# Mutating a nanobody against a sugar phosphotransferase

A loop methionine, one of an adjacent pair, offers its long, flexible side chain to a binder of protein-N(Pi)-phosphohistidine--sugar phosphotransferase. The site around it includes strands, short helices and a cluster of acidic residues. Our binder is a nanobody (VHH). All structures and binding effects described here are computed, not measured.

Target sequence: MFGFKKKSKSVKLNAIASGQLISITAVADDVFAQKMMGDGFAVEPNDGEITAPTAGKIESVADTKHAIMMTTTDGLEIMLHLGLDTVKLKGAPFETHVKVGDTVALGDPLVTMDLEAIQAADKKTTVMTVVTNMDDVEKMDVIPNQMVTKNDAVATVTVQSK

Starting nanobody: QVQLQESGGGLVQPGGSLRLSCAASGFTGRVVRSSWVRQAPGEGREWVSDIEGRTGRLYYADSVKGRFTIARDNVKNTLYLLMDSLKSDDTAVYYCARIEQDEHDLVPRHYWGQGTQVTVSS

Predicted structure:
Amino acid sequence: MFGFKKKSKSVKLNAIASGQLISITAVADDVFAQKMMGDGFAVEPNDGEITAPTAGKIESVADTKHAIMMTTTDGLEIMLHLGLDTVKLKGAPFETHVKVGDTVALGDPLVTMDLEAIQAADKKTTVMTVVTNMDDVEKMDVIPNQMVTKNDAVATVTVQSK
Amino acid sequence: QVQLQESGGGLVQPGGSLRLSCAASGFTGRVVRSSWVRQAPGEGREWVSDIEGRTGRLYYADSVKGRFTIARDNVKNTLYLLMDSLKSDDTAVYYCARIEQDEHDLVPRHYWGQGTQVTVSS
């Protein structure tokens, strides 16, 4: 018998907010833009409703409510990061609808962001979806930059069989 | 408080070897990336080598490939740079750097050590 390859799984990720989809490399924060946390995509939101990009479990919610770590049912580890430098707002513009240990389905509400409050504080509202366990990812394809809704699948992640 | 402390620098002749160490203490988050960066007199900082926190994947600047080896000891929380075949243009202050994601606010932050001097001269 020659070598066998296990069948790879493909997982779709939705945008977490409605707005302008942009490449992660266009994010105005070098740690994210250089993919040091992993690969992903970002949205410049026109609406503050943040929803789950796929089904999974909530592993962490930042004390300052601007970030969530989740594990998907497909074994992806995902960081959702809401705005840039918004940790300095100490949770004020965020209403969190989930807690650690919750199981969520695709499209479940996670956070309401007060976009106007963030902008009034001179912070960017860019929201990021980052896969942090890229060693378990064979490839990640993100659709071209365009206007999207939180109902749109914007990325396909091919997960390595393990 | 969190701290990165380099050691092992010194004066060596061309062709010599050194081992740099960087002891980390006080960190409670997740290591994203550990790095060596150097700065020669009158120059900007030059990236030397990285190790990814999750995968352990190693990266080297072309100027040091085949001569330098980055390694880590997760038990001692210590980063190493093994330098062989040293040349005069390797003379620099060598800094240990780290990106660590805070466990509470989840922010990835840069941390820098104080540096250790490496001098390669005949």

Numbering is sequential along each chain and follows no antibody scheme. At the start, the nanobody's CDR3 loop lies across a largely nonpolar stretch of the target, including that methionine, Met37, while CDR2 faces target Glu77, Asp135 and Asp136. Each trial mutates the incumbent, the best design so far, and is compared with it.

## Trial 1: Asp105Met

Asp105, in CDR3, rests against target Val87. The model says Asp105Met greatly weakens the interface, so the starting design remains the incumbent.

The variant cannot be placed reliably on the target. Methionine removes a charge and adds length, but the contacts do not explain so large a loss.

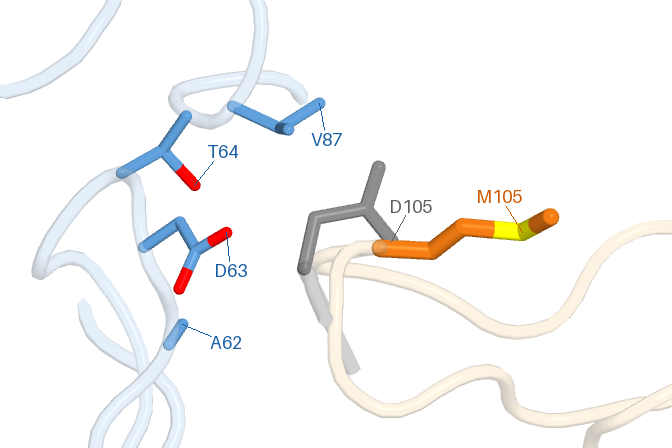
Asp105Met laid onto the incumbent's pose, with the old side chain gray, the new one orange, and target Ala62, Asp63, Thr64 and Val87 blue. The close-ups each come from a single predicted structure, whose polar contacts are dashed; the discussion ignores those that don't recur across predictions.

## Trial 2: Gln101Leu and His104Arg

In CDR3, Gln101 touches target Met37, and His104 shares a backbone-to-backbone hydrogen bond with target Asp63. The double variant behaves as an improved binder in the prediction and becomes the incumbent.

Leu101 contacts target Met79, while Arg104 keeps the backbone bond. Leucine plausibly suits these methionines better than a polar amide does, but neither mutation is tested alone, so neither can take the credit.

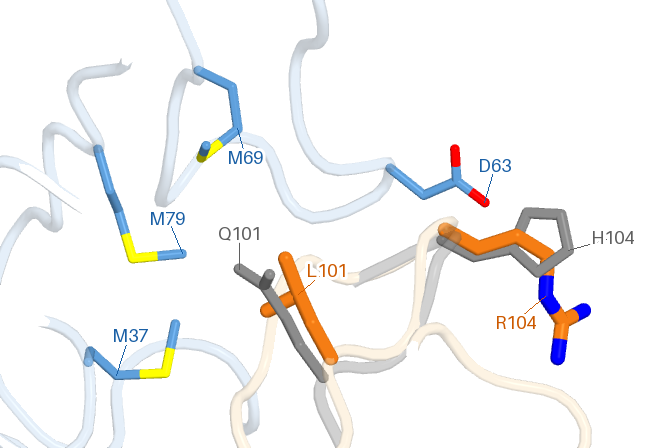
Gln101Leu and His104Arg with target Met37, Asp63, Met69 and Met79.

## Trial 3: Leu106Ile

Leu106 of CDR3 nestles among target Ser60, Ala62, Ala67, Ile68 and Met69, mostly strand residues. With Leu106Ile, the predicted association seems to deteriorate sharply, and the incumbent stays.

No dependable binding arrangement emerges. Isoleucine is equally large and nonpolar but branches closer to the backbone, which suggests that this patch selects for shape.

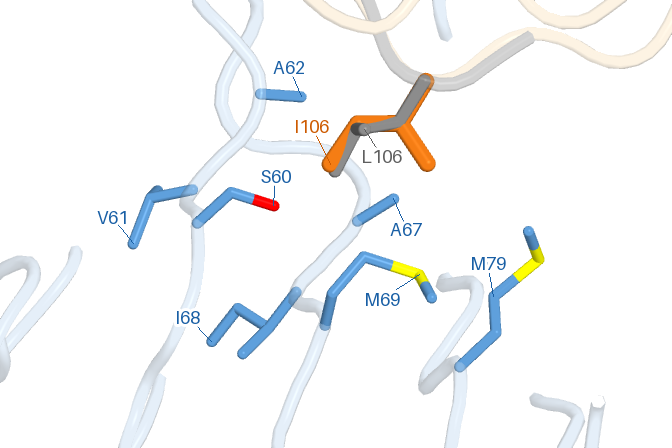
Leu106Ile with target residues including Ser60, Ala62, Ala67, Ile68 and Met69.

## Trial 4: Leu106Gln

The same leucine, seated on the same strands, now becomes glutamine. This variant probably binds far worse, according to the model, and is set aside.

Its position on the target is uncertain. A likely reason is that burying an amide against alanines and methionine sacrifices hydrogen bonds to water with little in return.

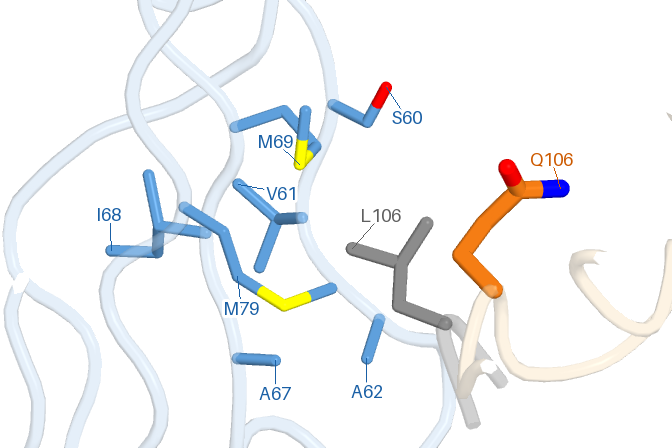
Leu106Gln laid onto the incumbent's pose, near target Ser60, Ala62, Ala67, Ile68 and Met69.

## Trial 5: Ile99Leu

Ile99, early in CDR3, contacts target Met36. The Ile99Leu variant is predicted to be a better binder than the incumbent and replaces it.

Leu99 touches target Val31 and Met37 as well as Met36, and binder Leu101 gains contact with Met37. Moving the branch point outward apparently lets this side chain cover more of the nonpolar surface without adding any bulk.

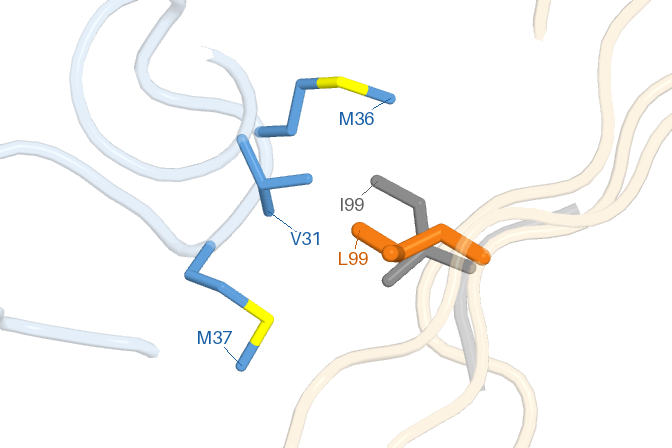
Ile99Leu with target Val31, Met36 and Met37.

## Trial 6: Glu52Arg

Glu52, in CDR2, holds its negative charge close to that of target Asp135. The modelled Glu52Arg complex is about as tight as the incumbent's, so glutamate stays.

Arg52 only grazes Asp135. Binder Arg33 gains contact with target Met36 and a hydrogen bond to its backbone, while binder Thr55 loses its packing against Asp135. Reversing the charge yields no salt bridge, and the other changes may cancel out.

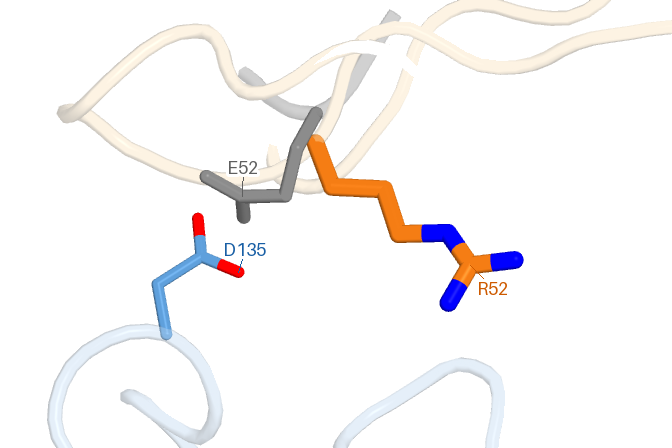
Glu52Arg with target Asp135.

## Trial 7: Asp105Tyr

In the incumbent, Asp105 touches target Val87 and hydrogen-bonds through its backbone to target His66. The model says Asp105Tyr leaves the interface about as strong, and the mutation is not carried forward.

Tyr105 keeps both interactions and adds target Asp63 and Thr64. Binder Arg104 also leans on Asp63, and binder Arg33 bonds to the target's Met36 backbone. Extra contacts thus need not improve a prediction. The charge at 105 appears dispensable here, leaving methionine's result in the starting design unexplained.

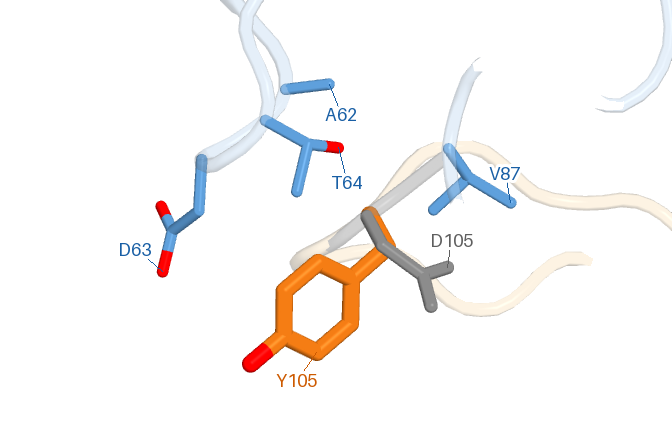
Asp105Tyr with target Ala62, Asp63, Thr64 and Val87.

## Trial 8: Arg57Lys

Arg57 of CDR2 makes only glancing contact with target Asp135. In the computation, Arg57Lys behaves as an equivalent binder, and the incumbent is retained.

Lys57 has no lasting contact with the target. There was probably little interaction to lose, and the positive charge is conserved.

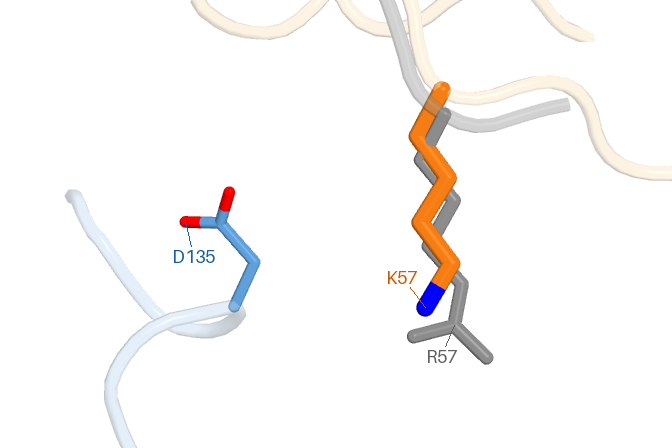
Arg57Lys with target Asp135.

## Trial 9: Arg54Lys and Leu106Gln

Arg54 of CDR2 now just brushes target Glu77 and Asn133, while Leu106 sits against target Ala62, Ala67, Ile68 and Met69. With both mutations, the modelled association seems to deteriorate severely, so neither is kept.

The model finds no convincing placement. Leu106Gln alone was very damaging and could account for this result, so the effect of Lys54 remains unknown.

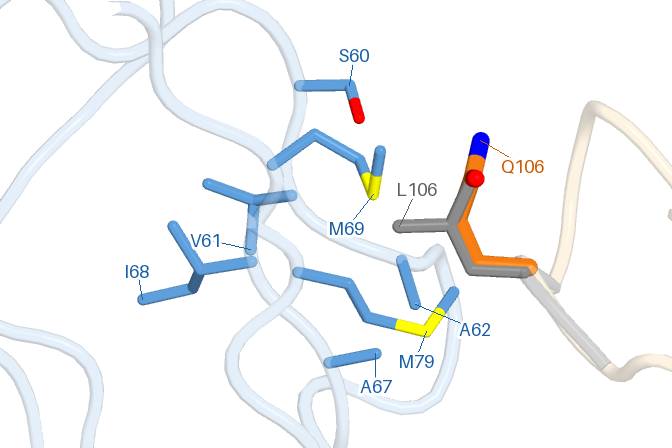
Leu106Gln in the double variant, near target Ala62, Ala67, Ile68 and Met69.

## Trial 10: His110Leu

His110, toward the end of CDR3, lies against target Met36. The His110Leu variant is expected to bind better and becomes the incumbent.

Leu110 keeps Met36 and adds target Val31, joining binder Leu99 on that patch. Binder Arg33 also gains its hydrogen bond to the Met36 backbone. Because that bond appeared in neutral variants too, the better nonpolar fit is the likelier cause.

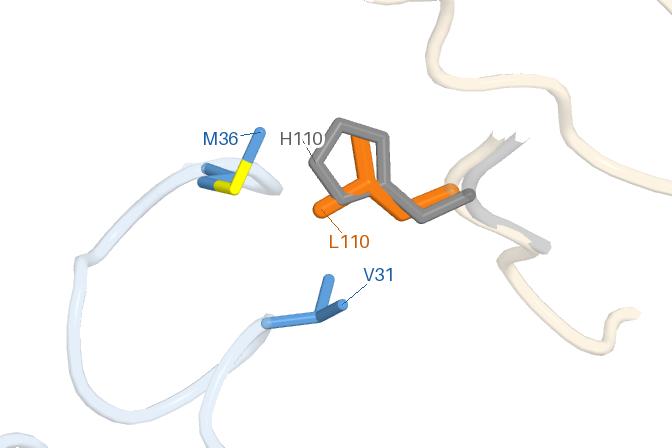
His110Leu with target Val31 and Met36.

## Trial 11: Leu106Tyr

Tyrosine replaces the leucine that touches target Ala62, Ala67, Ile68 and Met69. Against this target, Leu106Tyr is computed to be a much worse binder than the incumbent and is dropped.

Tyr106 hydrogen-bonds to target Ser60 and contacts Ser60, Ala62 and Met69, but loses Ala67 and Ile68. Binder Arg33 also loses its bond to target Met36. The ring is probably too bulky to settle where leucine does, and its new hydrogen bond does not compensate.

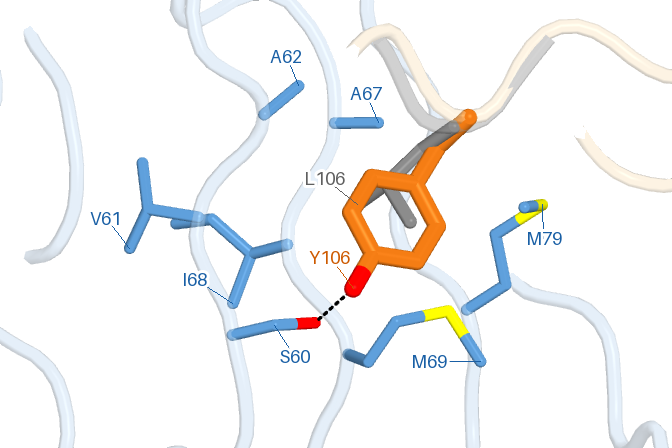
Leu106Tyr with target residues including Ser60, Ala62, Ala67, Ile68 and Met69.

## Trial 12: Leu101Gly and Val107Ile

Within CDR3, Leu101 spans target Met37 and Met79, and Val107 meets target Val87. The double variant's predicted complex is far less tight than the incumbent's, and both mutations are discarded.

Ile107 still meets Val87, but Gly101 makes no stable contact and the nanobody shifts. Its Trp47 reaches target Gln34 and Met36, and its Arg57 forms a salt bridge with target Asp135. Meanwhile, binder Arg54 loses a salt bridge to target Asp136, and binder Thr55 and Tyr59 lose hydrogen bonds to Asp135. Glycine may leave a gap and loosen the loop, though its effect cannot be separated from that of Ile107.

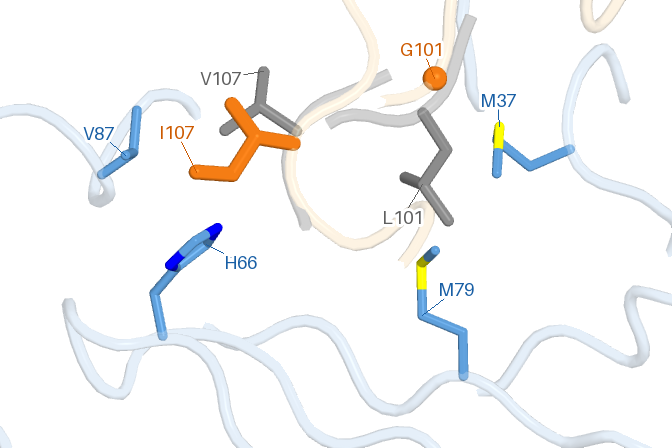
Leu101Gly and Val107Ile with target Met37, His66, Met79 and Val87.

## Trial 13: Leu58Thr

Leu58 belongs to CDR2 but has no persistent contact with the target. The model says Leu58Thr leaves the interface intact, with no advantage, so the incumbent stands.

Thr58 does not engage the target either, which probably explains why a smaller, more polar residue is tolerated.

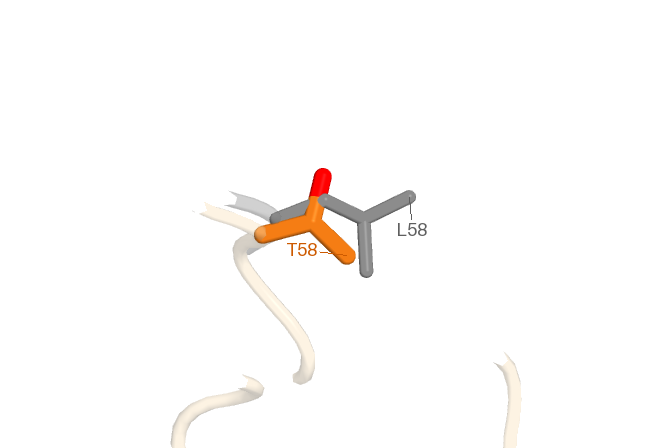
Leu58Thr, with no target residue near enough to draw.

## Trial 14: Val107Tyr and Pro108Val

Val107 touches target Val87, and its CDR3 neighbour Pro108 fits against target Val31, Phe32 and Met37. The double variant behaves as a compromised binder in the prediction and is not adopted.

Tyr107 retains Val87, but Val108 reaches only Met37. Binder Arg54, Tyr59 and Leu101 lose their respective interactions with target Asp136, Asp135 and Met79. Proline may supply both a compact surface and a fixed loop shape, although tyrosine's bulk could also be responsible.

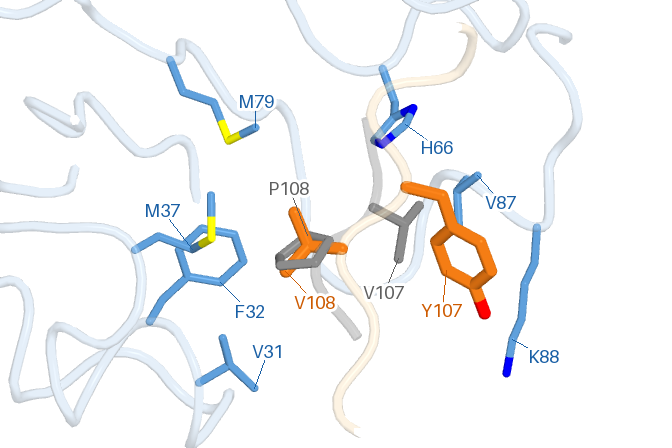
Val107Tyr and Pro108Val with target residues including Val31, Phe32, Met37, Met79 and Val87.

## Trial 15: Arg33Ile and Leu106Glu

Arg33 of CDR1 hydrogen-bonds to the backbone of target Met36, and Leu106 covers target Ala62, Ala67, Ile68 and Met69. With Arg33Ile and Leu106Glu, the computed association seems to deteriorate drastically, leaving the incumbent in place.

No trustworthy complex is obtained. Burying a charge on the nonpolar strands is probably costly, and isoleucine's side chain cannot donate arginine's hydrogen bond. The trial does not separate the two effects.

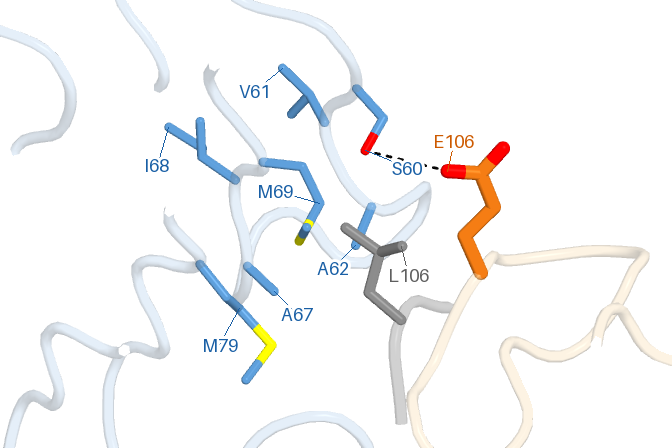
Leu106Glu in the double variant, near target Ala62, Ala67, Ile68 and Met69.

## The resulting design

The best design of the series is the incumbent from trial 10, carrying Ile99Leu, Gln101Leu, His104Arg and His110Leu, all in CDR3. It is predicted to bind far better than the start, and its interface is modelled with confidence.

Final nanobody: QVQLQESGGGLVQPGGSLRLSCAASGFTGRVVRSSWVRQAPGEGREWVSDIEGRTGRLYYADSVKGRFTIARDNVKNTLYLLMDSLKSDDTAVYYCARLELDERDLVPRLYWGQGTQVTVSS

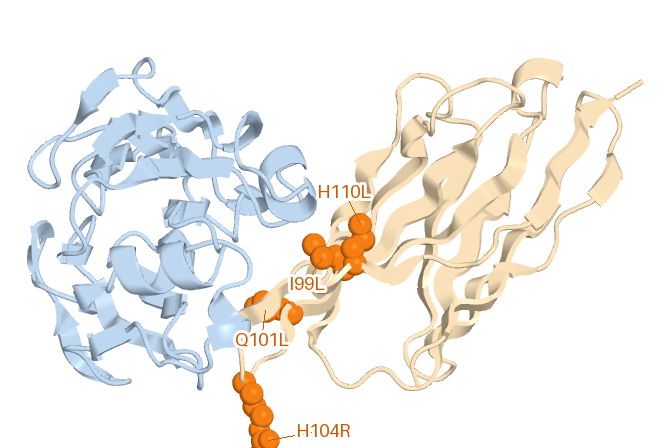
The whole final complex, with the target pale blue, the nanobody pale orange, and the side chains changed from the start as orange spheres.

## What this target wants from a binder

The predictions favor a CDR3 with well-fitted nonpolar side chains. The clearest preference is for leucine at binder position 106, against target Ala62, Ala67, Ile68 and Met69. Leucines at 99 and 110 are favored over target Val31 and Met36. The best design also has Leu101 between target Met37 and Met79, Val107 on target Val87, and Pro108 against target Val31, Phe32 and Met37, although these positions were changed only in pairs.

Polar contacts complete the modelled interface. Binder positions 104 and 105 bond through their backbones to target Asp63 and His66, and each accepts more than one side chain. Binder Arg33 bonds to the target's Met36 backbone, Arg54 pairs with target Asp136, and Thr55 and Tyr59 bond to target Asp135. The substitutions tried nearby, at binder positions 52, 57 and 58, bring no predicted gain.

The predictions argue against isoleucine, tyrosine, glutamine and probably glutamate at 106, and against methionine at 105. They also disfavor the paired changes that remove Leu101 or Pro108 while enlarging Val107. On this surface, a side chain appears to need a matching shape as well as nonpolar character.